# Tuning an antibody against a SPOR domain-containing protein

The target, a SPOR domain-containing protein from Methyloceanibacter: MAEPATETEETQEPAEIAALDPVTLPPAANDGSTRYGIEIGSVAKRDELRPLWREYLTKHAALVAGLQPRRVRAPDNRWRLIAGPFANAQDAEGACSLFKRAERPCAATVYAGDAL

The starting antibody Fv: VH: EVQLQQSGPELVKPGASVKMSCKASGYTFGNFFMNWVKQSHGKSLEWIGRIVDDFDIEFYNQKFKGKATLTVDKSSRTAHMELRSLTSADSALYFCVRPVFFSSSFRDYWGQGTTVTVSS VL: DILLTQSPAILSVSPGERVSFSCRASQSVNLLLHWYQQRTNGSPRLVIKYATTSISGIPSRFSGSGSGTDFTLSINSVESEDIADYYCQQILESPSTFGGGTKLEIK

A model of the two together, with the target as the first chain:
Amino acid sequence: MAEPATETEETQEPAEIAALDPVTLPPAANDGSTRYGIEIGSVAKRDELRPLWREYLTKHAALVAGLQPRRVRAPDNRWRLIAGPFANAQDAEGACSLFKRAERPCAATVYAGDAL
Amino acid sequence: EVQLQQSGPELVKPGASVKMSCKASGYTFGNFFMNWVKQSHGKSLEWIGRIVDDFDIEFYNQKFKGKATLTVDKSSRTAHMELRSLTSADSALYFCVRPVFFSSSFRDYWGQGTTVTVSS
Amino acid sequence: DILLTQSPAILSVSPGERVSFSCRASQSVNLLLHWYQQRTNGSPRLVIKYATTSISGIPSRFSGSGSGTDFTLSINSVESEDIADYYCQQILESPSTFGGGTKLEIK
């Protein structure tokens, strides 16, 4: 029986709003060029990134003040929103702690990708 | 070093408009925020609004919608605020503010303030 | 809008005393609260960011504590240069809002 007994649609977990797996940050490059960022969203289509960033600037300005957005294509063909730069991993991790307390998705990462 | 230099004091009549400037040095407006704050007679601080040069963001405190207009001239790195239909209630000290970055190595920056005096 | 209530309106203390400034929010602002110092004829300057984080160039005698709705700025040994008005600001929601301020006087 494939029937969901008590509901009109398949049982679904709530969509994880950009629930991001922890990622080990790479060590800094020897030339001091490594910059860090925070991944603060994941969307299916590239053209959804600018609206997401505008939402941050409008509704969550304190979380993103002074940060610049980048886009990164993930192996699963999704698009990730990266904000930064941060001078070190600790600052990126500190920002994510604040994001998570505000119930916003965040994972520290490398400040990579193309300008949004 | 970021510095915000505001235009000088304004003495104006009721009903007039005033446009003040905030010139930034050492600061790139792209992807940065500029806030504006009103300080009434010595004490009360009120947030007027925010302009972010990229992404066409202008957000106004509802109290100042229709009163204040925020703009940026990116080539001269100058932010402006225009106040229209001035009354004595608009007499105040007005600051432009570059908000603090989360990074511990950065701080906020405030202009020196522009005094607006509306008198008949 | 989130209302911030600062108390007391005036603190009058002797040099070397510990002083605490109170800021209470009408709803939780988590850690999204800043503390500012404004000396006579000066612009405000940030002394504590995000409720508890110190600022480079601000004396270590300044500290912040609290989260949610109740916040405290402390100076653990007041000096005459600390004479100023002190404001809290919530940055959780736009429009951002400030408390009414607390004036610090030195006896």

The site combines helical target residues (R50 to L63, A95 to A102) with the loop and strand from A65 to P69. Heavy-chain CDR-H2 lies against target W53, R54 and L57, while CDR-H3 reaches A65, G66 and L98. The light chain meets target A62, L63, L98 and R101.

All structures and binding effects here are computed, not measured. Numbering is sequential along each chain. Each round is compared with the baseline, the best design so far.

## Round 1: heavy-chain F59->I, light-chain N30->D and L31->R

This combination ranks lower and is dropped. Light-chain D30 trades a hydrogen bond to the target R101 backbone for a salt bridge. Next door, however, light-chain R31 puts a positive charge where leucine packed against that arginine, so repulsion may cancel any benefit. Heavy-chain I59 only grazes target T58, which the phenylalanine packed against, and the antibody shifts.

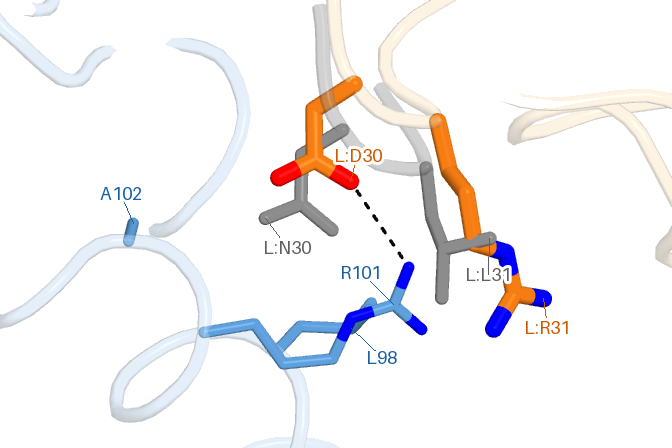
Light-chain N30->D and L31->R near target L98, R101 and A102, with old side chains gray, new ones orange and target residues blue. Only one of the repeated predictions is pictured each time, with dashes for its possible hydrogen bonds; a bond that most other predictions lack is treated as absent in the text.

## Round 2: heavy-chain I57->V and F102->L, light-chain S96->Y

These changes are predicted to be advantageous and enter the baseline. In CDR-H3, heavy-chain L102 keeps target A95 and L98 and exchanges G94 for L63, suggesting that a flexible aliphatic side chain suits this hydrophobic patch. Heavy-chain V57 retains target R54 and L57, and light-chain Y96 newly brushes target T58 and K59. The pose also moves, and no single change can be credited.

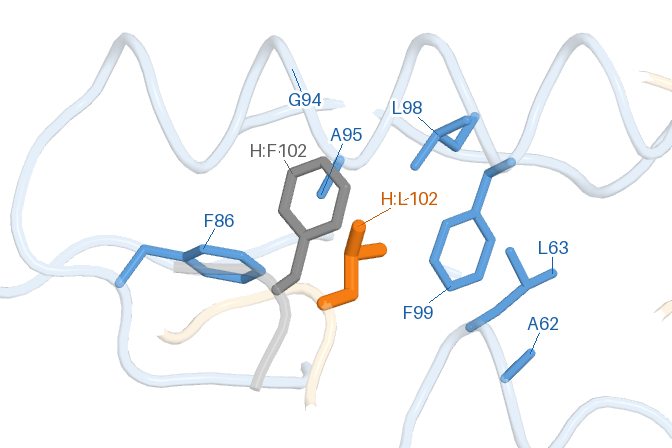
Heavy-chain F102->L among target L63, G94, A95 and L98.

## Round 3: heavy-chain F55->L and S103->I, light-chain N30->S

The variant ranks far lower and is discarded. Heavy-chain F55 spanned target R50, W53, R54, L57 and P69, with a backbone hydrogen bond to R54. Leucine keeps only W53 and L57, probably too little to anchor CDR-H2. The pose shifts, and heavy-chain D56 also loses its bond to target R54. Heavy-chain I103 adds target D91 and A95 to its F86 contact, while light-chain S30 gives up the hydrogen bond to target R101.

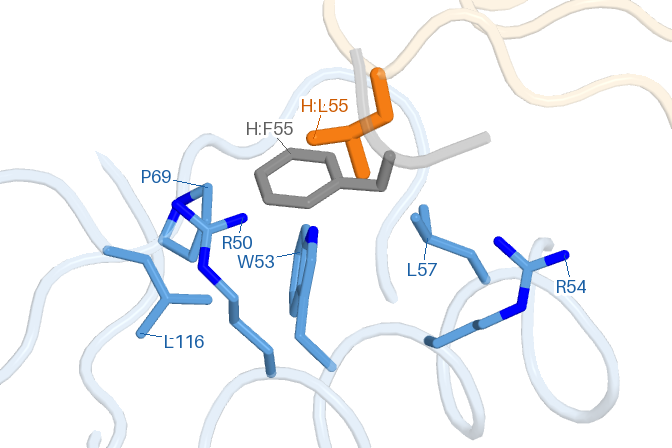
Heavy-chain F55->L beside target R50, W53, R54, L57 and P69.

## Round 4: heavy-chain G30->T, light-chain N30->S and I91->V

Together these rank higher, and all three are kept. The contacts do not explain why. Heavy-chain T30 skims target Q68 as glycine did, and light-chain V91 still rests on target A62. Light-chain S30 again loses the hydrogen bond and packing with target R101, so these appear dispensable.

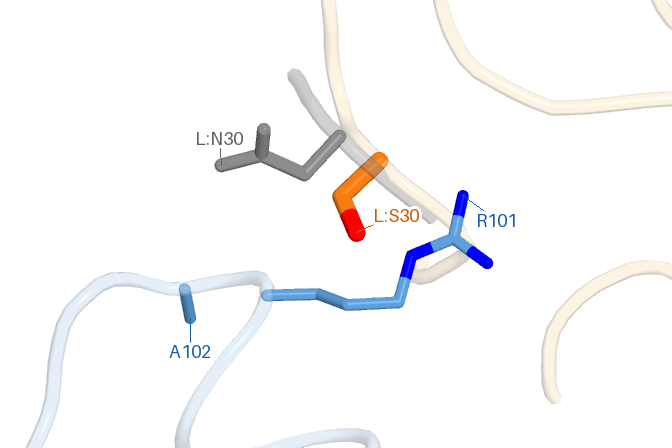
Light-chain N30->S near target R101 and A102.

## Round 5: light-chain E93->S

This lone change is predicted to be advantageous and joins the baseline. Neither side chain at this CDR-L3 position steadily touches the target, although light-chain Y50 gains packing on target A62. The benefit is probably indirect, perhaps through removing a charge or letting the loop settle.

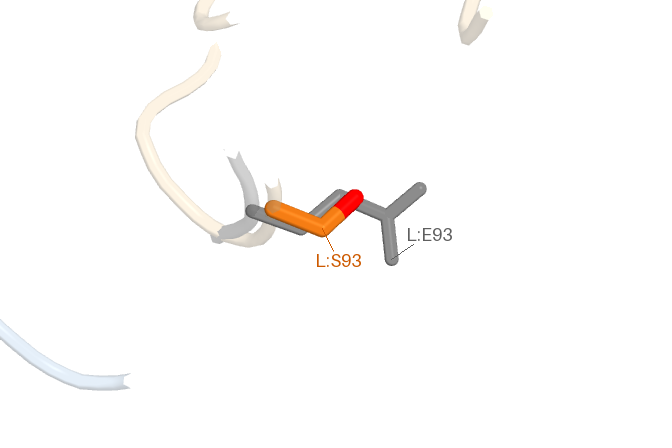
Light-chain E93->S, with no target residue close enough to draw.

## Round 6: heavy-chain F55->L and V100->T, light-chain L32->T

The set is predicted to be severely damaging and is rejected. No reliable binding pose emerges, so only the old contacts offer clues. The heavy-chain F55 ring is removed again, and polar threonines replace light-chain L32, which packed on target L98, and heavy-chain V100, which grazed target A65. Weakening two hydrophobic contact regions at once may be the cause.

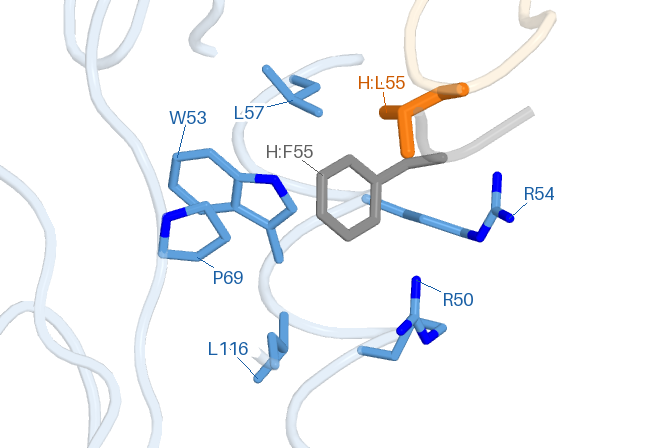
Heavy-chain F55->L with target R50, W53, L57 and P69.

## Round 7: heavy-chain D54->S and V57->L, light-chain L31->I

The baseline stays, as this variant ranks much lower. Heavy-chain position 54 loses its backbone hydrogen bond to target R50. Heavy-chain L57 keeps target R54 but not L57 or T58, and light-chain I31 keeps target L98 but not R101. Heavy-chain F55 and D56 both lose their bonds to target R54. Despite some new packing elsewhere, this suggests that CDR-H2 no longer sits properly on the helix.

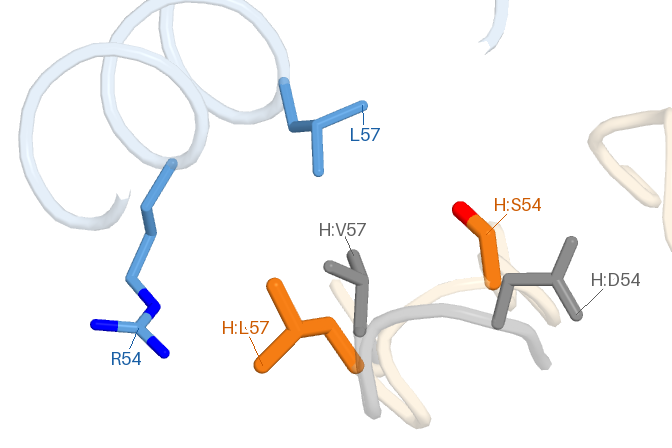
Heavy-chain V57->L and D54->S near target R54 and L57, with the old antibody laid onto the new pose.

## Round 8: heavy-chain N31->I, V57->W and F101->L

These three are predicted to be strongly damaging and are not kept. In CDR-H1, heavy-chain I31 cannot replace asparagine's hydrogen bond to target Q68, and in CDR-H3, L101 holds target G66 but loses A65. Heavy-chain W57 reaches target W53 while giving up T58. Its bulk may displace CDR-H2, since the pose shifts and backbone hydrogen bonds to target R50 and R54 disappear.

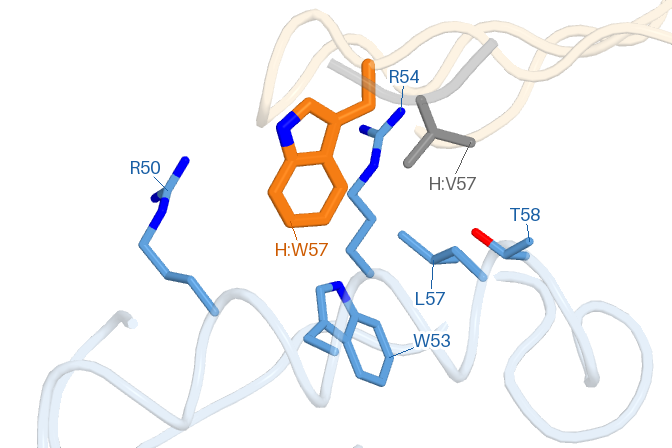
Heavy-chain V57->W beside target W53, R54, L57 and T58.

## Round 9: heavy-chain N31->V and D56->Y, light-chain Y50->A

This design ranks far lower and is set aside. It cannot be placed on the target with confidence. All three original residues made hydrogen bonds: heavy-chain N31 to target Q68, heavy-chain D56 through its backbone to target R54, and light-chain Y50 to the target A62 backbone. The tyrosine also packed on target A62 and L98, which alanine is unlikely to reach. Which loss matters most is unresolved.

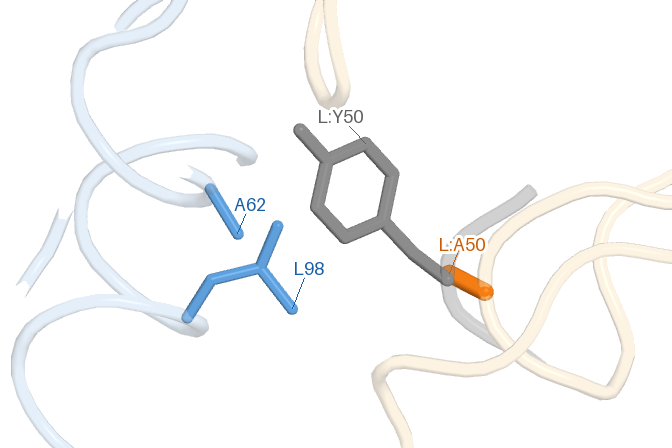
Light-chain Y50->A beside target A62 and L98.

## Round 10: heavy-chain F55->W and F106->E, light-chain P95->L

The combination ranks higher and becomes the baseline. Heavy-chain W55 preserves the phenylalanine's contacts and extends to target L116, so a larger ring plausibly fills this surface better. The other two positions make no steady target contact before or after, but could contribute indirectly. Light-chain Y96 gains a hydrogen bond to the target A62 backbone, while a few contacts go, including the bond from heavy-chain D54 to target R50.

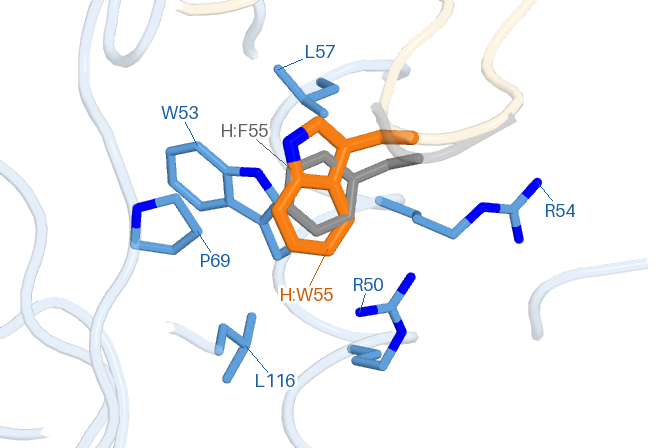
Heavy-chain F55->W among target R50, W53, R54, L57, P69 and L116.

## Round 11: heavy-chain V100->P

Proline is predicted to be tolerated, with no gain, so valine stays. Both only graze target A65, which suggests that this CDR-H3 side chain contributes little directly.

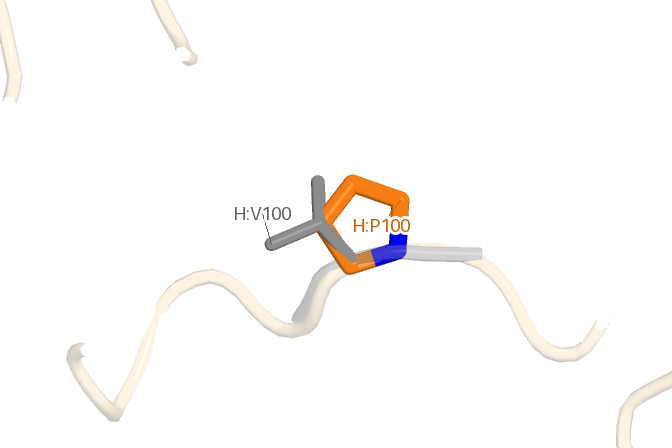
Heavy-chain V100->P, with no target residue near enough to show.

## Round 12: heavy-chain F32->L, F101->P and S105->G

The variant ranks about level and is not adopted. Heavy-chain positions 32 and 105 have no steady target contact either way. Heavy-chain P101 merely brushes target A65, where the ring packed on A65 and G66. Neighbors may compensate: heavy-chain P99 picks up target A65, and heavy-chain L102 trades target A95 for L67 and F86.

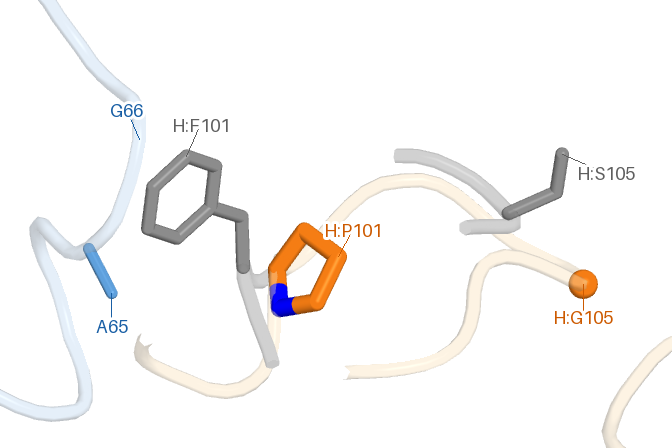
Heavy-chain F101->P and S105->G near target A65 and G66.

## Round 13: heavy-chain F101->P and R107->G, light-chain I55->V

These changes are predicted to be tolerated, leaving the baseline as it is. Heavy-chain position 107 and light-chain position 55 make no steady target contact. Proline again gives up the ring's packing, but the heavy-chain L102 backbone now bonds to that of target A65. Light-chain S67 gains a hydrogen bond to target R101, while heavy-chain R50 loses one to the target L57 backbone.

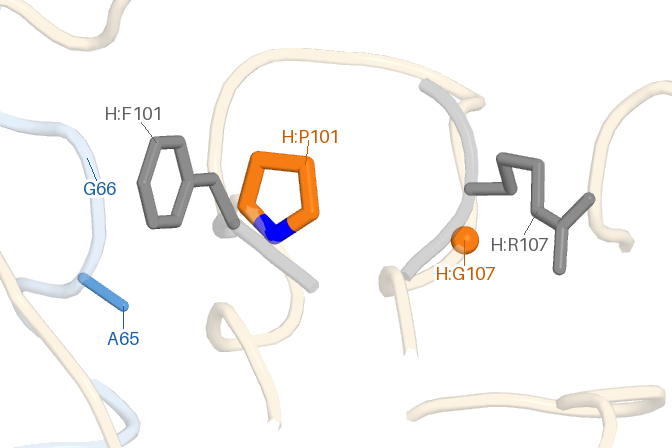
Heavy-chain F101->P and R107->G near target A65 and G66.

## Round 14: heavy-chain F101->P

Alone, this change ranks about the same, and phenylalanine is retained. Proline only lightly touches target A65 and G66, and the backbone bond between heavy-chain L102 and target A65 reappears. Small contact adjustments like this may offset the lost packing, so the ring seems optional here.

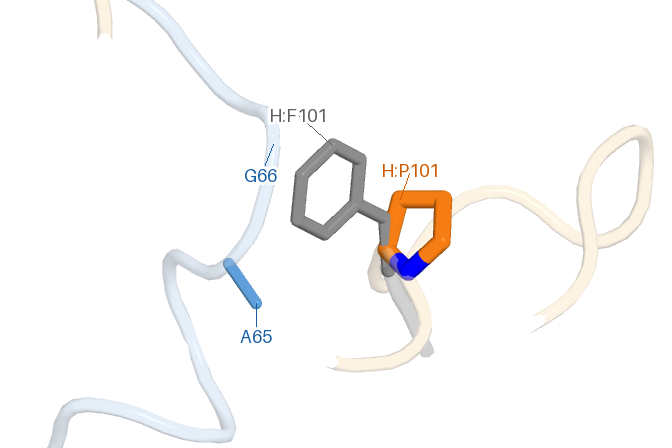
Heavy-chain F101->P beside target A65 and G66.

## The resulting design

The best design is that of round 10, carrying the changes from rounds 2, 4, 5 and 10: VH: EVQLQQSGPELVKPGASVKMSCKASGYTFTNFFMNWVKQSHGKSLEWIGRIVDDWDVEFYNQKFKGKATLTVDKSSRTAHMELRSLTSADSALYFCVRPVFLSSSERDYWGQGTTVTVSS VL: DILLTQSPAILSVSPGERVSFSCRASQSVSLLLHWYQQRTNGSPRLVIKYATTSISGIPSRFSGSGSGTDFTLSINSVESEDIADYYCQQVLSSLYTFGGGTKLEIK

It ranks far higher than the start in predicted binding, and its modelled interface is confident.

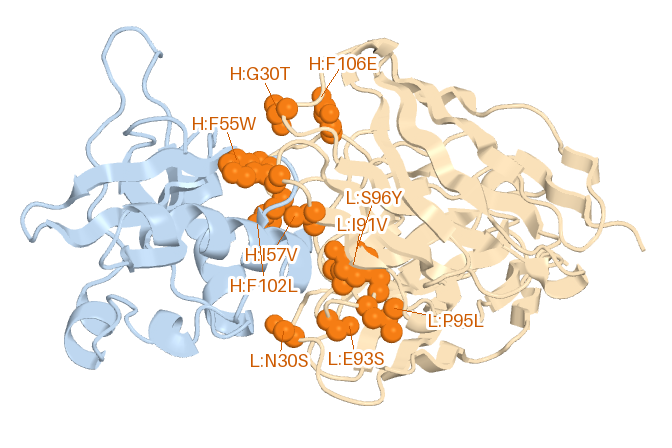
The final complex, with the target pale blue, the antibody pale orange and side chains that differ from the start as orange spheres.

## What this target wants

The predictions favor a large aromatic at heavy-chain 55, covering target R50, W53, L57, P69 and L116. They also favor compact valine at heavy-chain 57, with the CDR-H2 backbone bonded to target R54. The hydrophobic patch at target L63, A95 and L98 suits leucines at heavy-chain 102 and light-chain 31 and 32. Polar contacts complete the modelled interface: heavy-chain T30 and N31 bond to target Q68, heavy-chain R50 to the backbone of target L57 and T58, and light-chain Y50 and Y96 to that of target A62.

In isolation, serine is favored over glutamate at light-chain 93, and proline is tolerated at heavy-chain 100 or 101. The warnings all come from combined changes and are less certain. The predictions disfavor leucine at heavy-chain 55, leucine or tryptophan at heavy-chain 57, a positive charge beside target R101, and removing the hydrogen-bonding side chains of heavy-chain N31 or light-chain Y50.